A tyrosine on a strand of a CBS domain-containing protein from Gammaproteobacteria sits at the heart of this site, where the starting nanobody's binding loops converge. Every structure and outcome here comes from computation, not from experiment.

Target: MQVKEVMTKQPEYLNDDVTIREVANAMRDNGTGFEPLTDGTKVTGVITDRDIAVRAVAEGKSPDDKASSVATGKVLYTFEDESIDDVIQNMANEQVQRLLVLNNAEDKDLVGIVTLGDIADHCKDDELAKKVVSAARHYH

Starting nanobody: QLQLVESGGGLVQAGGSMRLSCAASGTIYYLVVGWHRQAPGKQRELVAKIVPSHISYDDSVKGRFTISRDNTKNTVYLQMNSLKVEDTAVYYCAAMYLFDEDYDYWGQGTQVTVSS

Co-folded model of the target and the binder:
């Protein structure tokens, strides 16, 4: 089973030249705490509500400053053709529950988002279900 | 900071084989990990890289070198077969975030010498 079979397609994202205010508005309007930043379809970074609180508000940055100035380039990702078993192992090892899904390393086009919940929703056997539970428990 | 330590280099006769290891002090799953080499008087060049399961090789080593990783040991390997004198170089393990322009983390290097 590959990532593209369980991922959420057509993910929401913002152009990487948006302001911190525009990101915060998108988070409010979409009910999210996480926004990919892109140049066209290519991912250039990610910004979270924690990034805004810790690296913008706490440091006295203006909401009119570029979001890229507080975004992280430490993007957590996988590729759409990767095995779900490998993704679960990575989620457990890295204590993460959400990854961006890219088409490949060269183009870096954002094609989806995969969560541990997405994998759980497609669980059809006991062995995969045990891996999902194990990954969820290791986040503490 | 992530630390990378290469091992496995040494002297080998042409036509021989050698396996290099790159042990990381932390997770490398989200990183582009590459083996680079620098021969005397030449610029450093990328030989092979691995990005989760996606692999690429320089044309000069295709079919002779194999890169692999063991995520449970945070280790990347370079299996070098059919070695040639031209493969003589210092081999460096390096890593970068996928979206960075340059490798951020470098090992100290391990010498590979191929004698005729």
């Amino acid at each position: 089973m590959q990532v593209k079979e369980v991922m959420t397609k057509q993910p929401e994202y913002l152009n990487d030249d948006v302001t911190i205010r525009e990101v915060a508005n998108a988070m409010r309007d979409n009910g999210t705490g996480f926004e990919p930043l892109t140049d066209g379809t290519k991912v250039t970074g990610v910004i979270t509500d924690r990034d805004i609180a810790v690296r913008a508000v706490a440091e006295g940055k203006s909401p009119d400053d570029k979001a890229s100035s507080v975004a992280t380039g430490k993007v957590l990702y996988t590729f759409e053709d990767e095995s779900i078993d490998d993704v679960i192992q990575n989620m457990a090892n890295e204590q993460v529950q959400r990854l961006l899904v890219l088409n490949n390393a060269e183009d870096k086009d954002l094609v989806g988002i995969v969560t541990l919940g997405d994998i759980a929703d497609h669980c059809k056997d006991d062995e995969l279900a045990k891996k999902v539970v194990s990954a969820a428990r290791h986040y503490h | 900071q992530l630390q990378l330590v290469e091992s496995g280099g040494g002297l080998v006769q042409a036509g021989g084989s050698m396996r290099l290891s790159c042990a990381a002090s932390g997770t490398i799953y989200y990183l582009v990990v590459g083996w680079h080499r620098q021969a005397p008087g030449k610029q450093r060049e990328l030989v092979a890289k691995i990005v989760p399961s996606h692999i690429s090789y320089d044309d000069s080593v295709k079919g002779r070198f194999t890169i692999s990783r063991d995520n449970t040991k945070n280790t990347v390997y370079l299996q070098m077969n059919s070695l040639k004198v031209e493969d003589t170089a210092v081999y460096y393990c390096a890593a970068m975030y996928l979206f960075d322009e340059d490798y951020d983390y470098w090992g100290q290097g391990t010498q590979v010498t191929v004698s005729s």

That tyrosine is the target's Y77. Around it, the binder's CDR1 reaches the target's helical N90 and E94, CDR2 meets F79, D81 and E82, and CDR3 lies against V75, A105 and K108. Numbering runs sequentially along each chain, not by an antibody scheme. Below, "position" always refers to the binder, and the residues a position touches are the target's.

## Positions 30, 97 and 102

Q: What happens with Y to F at position 30, Y to D at position 97 and D to E at position 102? The binder's Y30 touches L76, Y77 and L99 and hydrogen-bonds to N90. Its Y97 rests on K74, and its D102 has no lasting contact.

A: The variant is a better predicted binder and becomes the current lead. F30 keeps a backbone hydrogen bond to Y77, loses the bond to N90 and adds contact with E94. Position 97 only grazes the target, and position 102 stays clear. A plain ring may suit this partly nonpolar patch, but no replacement can be credited alone.

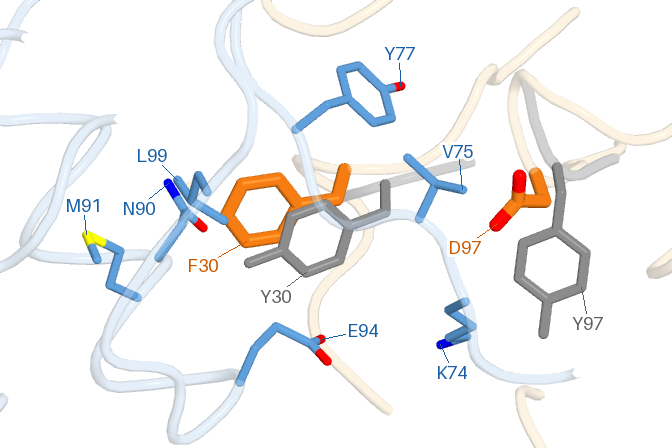
Y to F at position 30 and Y to D at position 97 near target K74, Y77 and N90, with old side chains gray, new ones orange and target residues blue. Here and below, any dashes link polar atoms that lie close in one sampled model; the text follows the consensus of the predictions, so the two can differ.

## Positions 29 and 53

Q: What about Y to Q at position 29 with S to L at position 53? Both old residues hydrogen-bond to E82, and the tyrosine also touches D86 and N90.

A: This variant falls far behind in the prediction. It cannot be placed reliably on the target, so its contacts are unknown. Leucine cannot supply serine's side-chain hydrogen bond, which may contribute.

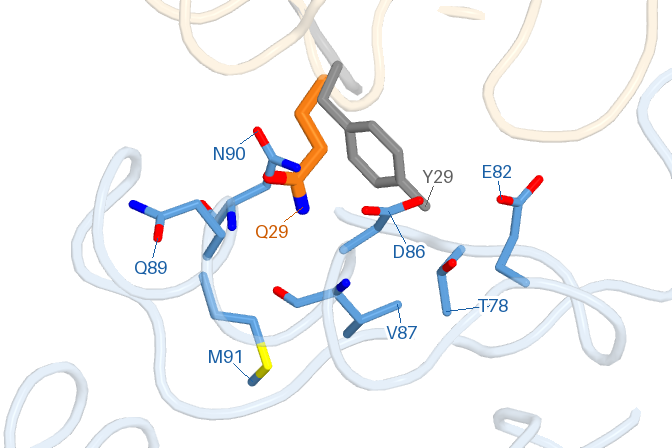
Y to Q at position 29, overlaid on the earlier design's pose, near target E82, D86 and N90.

## Positions 32 and 55

Q: How do V to L at position 32 and I to T at position 55 fare? The valine just brushes Y77, and the isoleucine has no steady partner.

A: The pair outperforms in silico and is carried forward. Neither new residue holds on to the target, and CDR1 both gains and loses contacts, with the binder's T27 regaining a hydrogen bond to E94. The contacts offer no clear explanation.

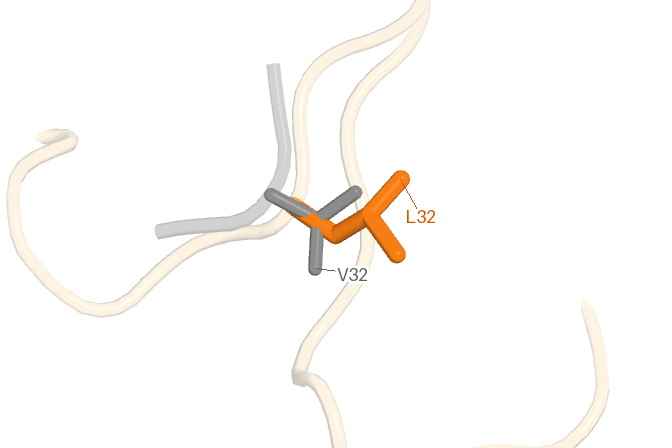
V to L at position 32, with no target residue near enough to draw.

## Position 52

Q: What does P to L at position 52 do? The proline sits against Y77 and F79.

A: The replacement is computed to be favorable and joins the current lead. Leucine keeps those aromatic partners and also reaches T78 and E82. Its longer nonpolar side chain probably covers the strand more fully.

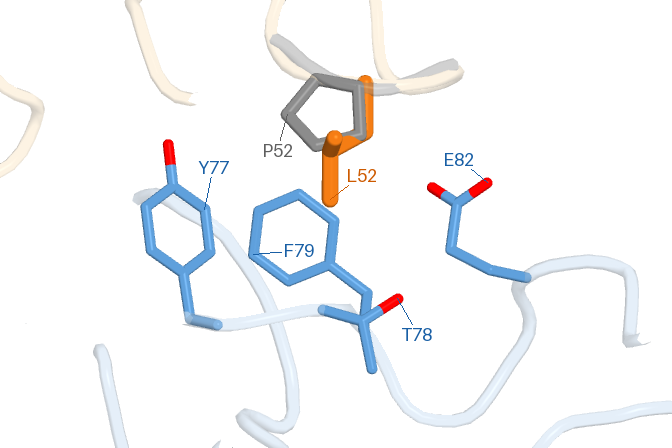
P to L at position 52 beside target Y77, T78, F79 and E82.

## Position 98

Q: And L to W at position 98? This CDR3 leucine nestles against Y77, F79, A105 and K108.

A: The variant is a poorer predicted binder, so leucine stays. Tryptophan adds contact with L102 and a backbone hydrogen bond to K108, while position 52 loses touch with E82. The bulky ring may nudge the neighboring loop out of place.

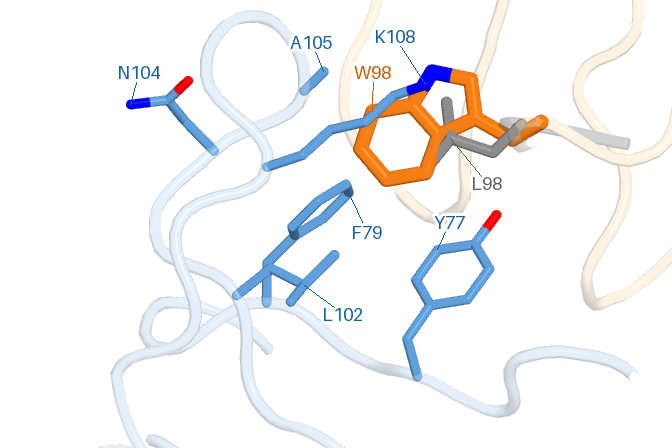
L to W at position 98 among target Y77, F79, L102 and K108.

## Positions 30, 54 and 97

Q: What follows from F to Y at position 30, H to R at position 54 and D to Y at position 97? The phenylalanine touches L76, Y77, E94, V96 and L99. The histidine meets F79 and N104 and hydrogen-bonds to D81, while the aspartate skims K74.

A: The variant underperforms badly in silico and is dropped. Arginine forms a salt bridge with D81, and position 97 finds no stable partner. The binder's Y30 bonds to N90 but leaves V96 and L99, and positions 27 and 29 lose E94. These CDR1 losses may outweigh the new bonds.

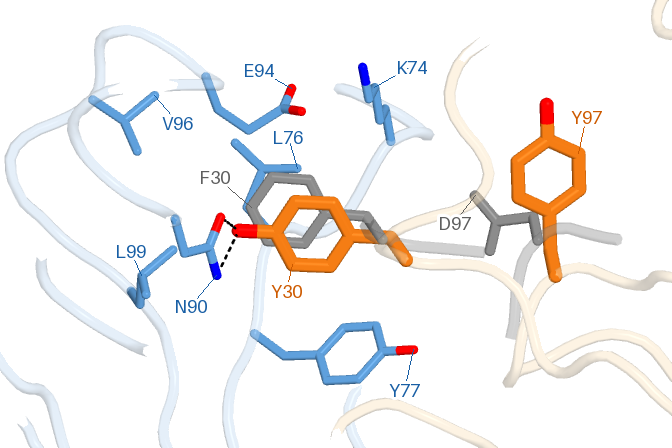
F to Y at position 30 and D to Y at position 97 near target K74, Y77 and N90.

## Positions 52 and 54

Q: How about L to M at position 52 with H to W at position 54? The leucine spans Y77, T78, F79 and E82, and the histidine engages F79, D81 and N104.

A: Predicted binding is about level, and the current lead stands. Methionine keeps the strand contacts but not E82, while tryptophan touches only A105. The bond to D81 seems dispensable here, though the replacements could offset each other.

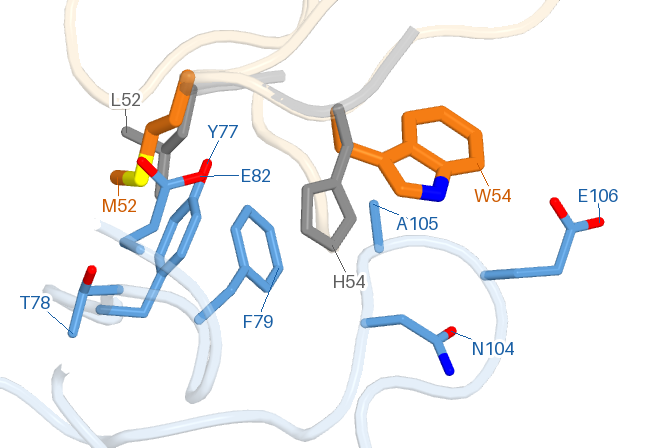
L to M at position 52 and H to W at position 54 near target Y77, F79 and A105.

## Positions 30 and 98

Q: What do F to L at position 30 and L to E at position 98 bring? Both old residues touch Y77, the first also reaching V96 and L99, the second F79 and A105.

A: A much weaker binder is expected, and neither is kept. Glutamate forms a salt bridge with K108 but gives up F79 and A105. The new leucine misses V96 and L99, and positions 27 and 29 release E94. Lost nonpolar packing is a plausible cause.

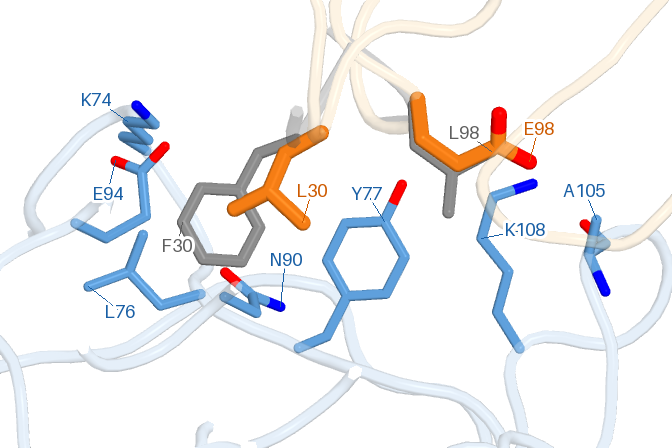
F to L at position 30 and L to E at position 98 near target Y77, E94 and K108.

## Position 98 again

Q: What about L to Q at position 98 alone, where leucine meets Y77, F79, A105 and K108?

A: Glutamine comes out behind in the prediction. It hydrogen-bonds to Y77 and still touches K108, but F79 and A105 are lost. A polar amide apparently cannot stand in for leucine against those nonpolar surfaces.

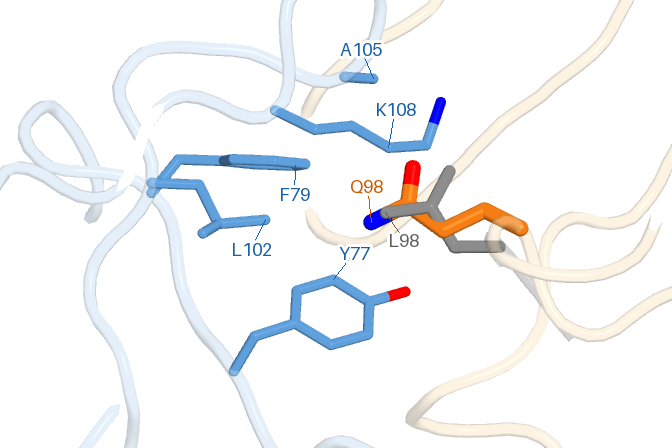
L to Q at position 98 beside target Y77, F79, A105 and K108.

## Positions 30 and 54

Q: How does F to Y at position 30 combine with H to K at position 54? The phenylalanine's partners include V96 and L99, and the histidine's are F79, D81 and N104.

A: The combination is computed to be unfavorable. Lysine makes salt bridges with D81 and E82 but leaves N104. Tyrosine bonds to N90 but loses V96. Polar groups must shed water to pair up, so these bonds may not repay the lost packing.

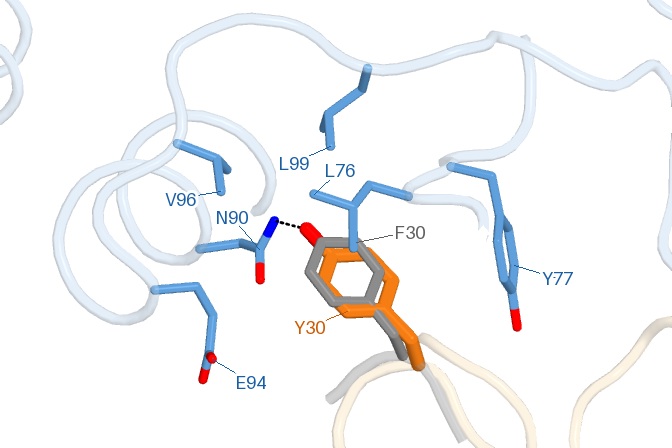
F to Y at position 30 near target N90, E94, V96 and L99.

## Position 53

Q: What comes of S to K at position 53? Serine hydrogen-bonds to E82 through its backbone and its side chain.

A: The result is a far poorer predicted binder. Lysine lies against E82 with neither hydrogen bonds nor a salt bridge, despite its opposite charge. Serine's small size and bonding geometry probably matter more than charge here.

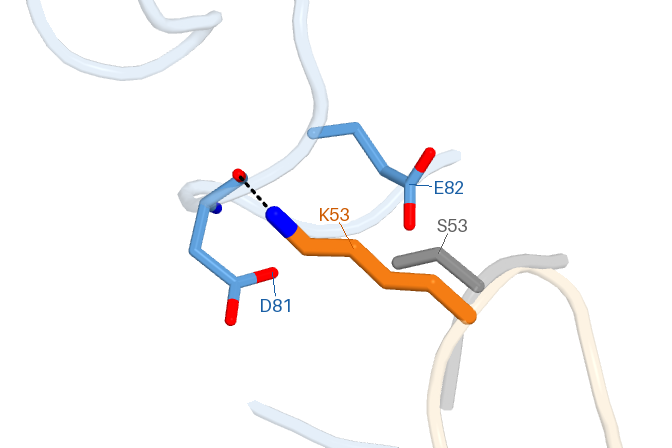
S to K at position 53 beside target D81 and E82.

## Positions 30, 54 and 98

Q: What about F to N at position 30, H to S at position 54 and L to V at position 98? Between them, the old residues cover Y77, F79, D81, V96, L99 and their neighbors.

A: In silico, the variant underperforms by a wide margin. Asparagine keeps only the backbone bond to Y77, serine hardly reaches the target, and valine loses F79 and A105. Shrinking these side chains together likely strips away too much packing.

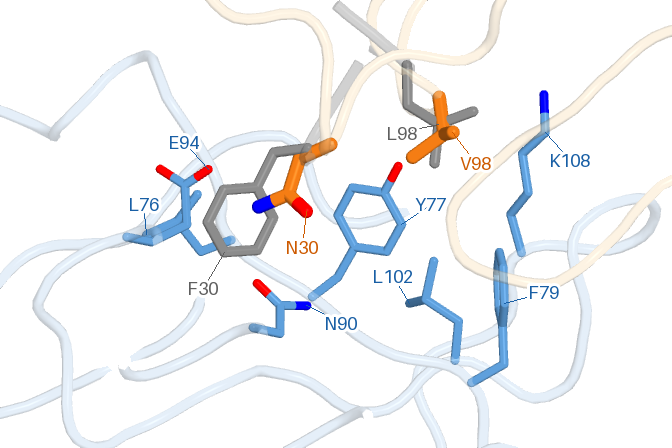
F to N at position 30 and L to V at position 98 near target Y77, F79 and K108.

## Positions 29 and 30

Q: How do Y to R at position 29 and F to Y at position 30 fare? The old tyrosine leans on N90 and E94, while the phenylalanine bridges the Y77 strand and E94.

A: This variant is expected to be a weaker binder. Arginine only brushes the helix, and position 30 stops packing against L76, Y77, V96 and L99, though its backbone bond survives. Position 27 also loses E94, suggesting that CDR1 sits less snugly.

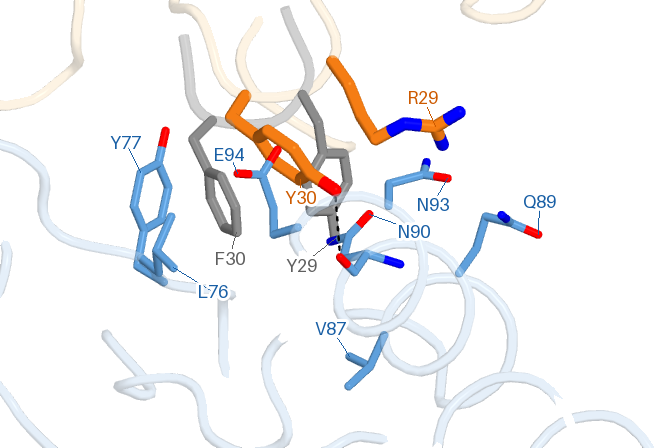
Y to R at position 29 and F to Y at position 30 near target Y77, N90 and E94.

## Positions 29 and 98

Q: What happens with Y to Q at position 29 and L to Y at position 98? The tyrosine touches N90 and E94, and the leucine Y77, F79, A105 and K108.

A: The prediction puts it behind the current lead. Glutamine hydrogen-bonds to N90 and N93, and the new tyrosine to the backbone of N104 and A105. Meanwhile, positions 27, 52 and 54 lose packing against E94, E82 and D81, respectively. Bulk at position 98 may again disturb CDR2, though its effect is not isolated.

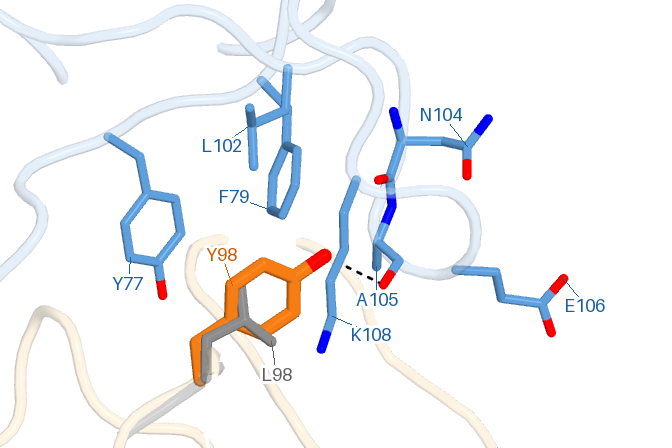
L to Y at position 98 near target Y77, N104, A105 and K108.

## Positions 30 and 99

Q: And F to S at position 30 with F to Y at position 99? The first ring contacts L76, Y77, E94, V96 and L99, and the second V43, V75, Y77 and K108.

A: The pair is computed to be unfavorable. Serine bonds to E94 and keeps the backbone bond to Y77, but the ring's packing is gone. Tyrosine loses Y77. Either loss could be responsible.

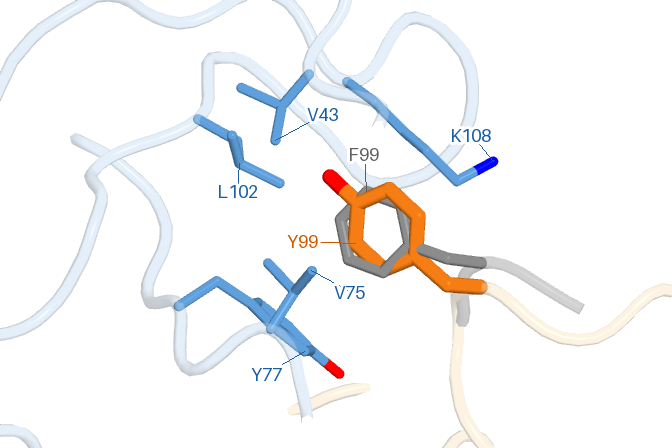
F to Y at position 99 near target V43, V75, Y77 and K108.

## What this target wants

The best design is a far better predicted binder than the start. It carries Y to F at position 30, V to L at position 32, P to L at position 52, I to T at position 55, Y to D at position 97 and D to E at position 102.

Final nanobody: QLQLVESGGGLVQAGGSMRLSCAASGTIYFLLVGWHRQAPGKQRELVAKIVLSHTSYDDSVKGRFTISRDNTKNTVYLQMNSLKVEDTAVYYCAAMDLFDEEYDYWGQGTQVTVSS

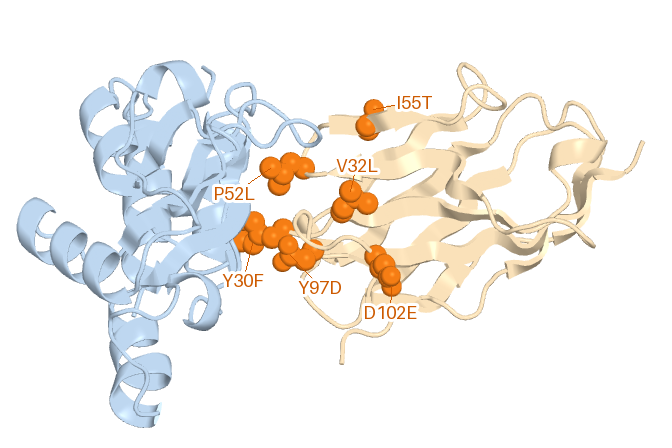
The final complex, with the target pale blue, the binder pale orange and side chains that differ from the start as orange spheres.

The predictions favor well-fitted nonpolar side chains around the target's Y77 and F79: phenylalanine at position 30 and leucine at positions 52 and 98, supported by the binder's V51 and F99. The leucines are backed by single replacements, whereas the case for position 30 rests on combined ones.

At the acidic edge, they favor a small hydrogen-bonding serine at position 53 against E82. The binder's T27 and Y29 cover the helix around E94, and its H54 bonds to D81, though that position appears more tolerant.

They argue against lysine at position 53, bulky rings or polar side chains at position 98, and probably a hydroxyl or a smaller side chain at position 30. Above all, they favor preserving close packing over trading it for a new salt bridge or hydrogen bond.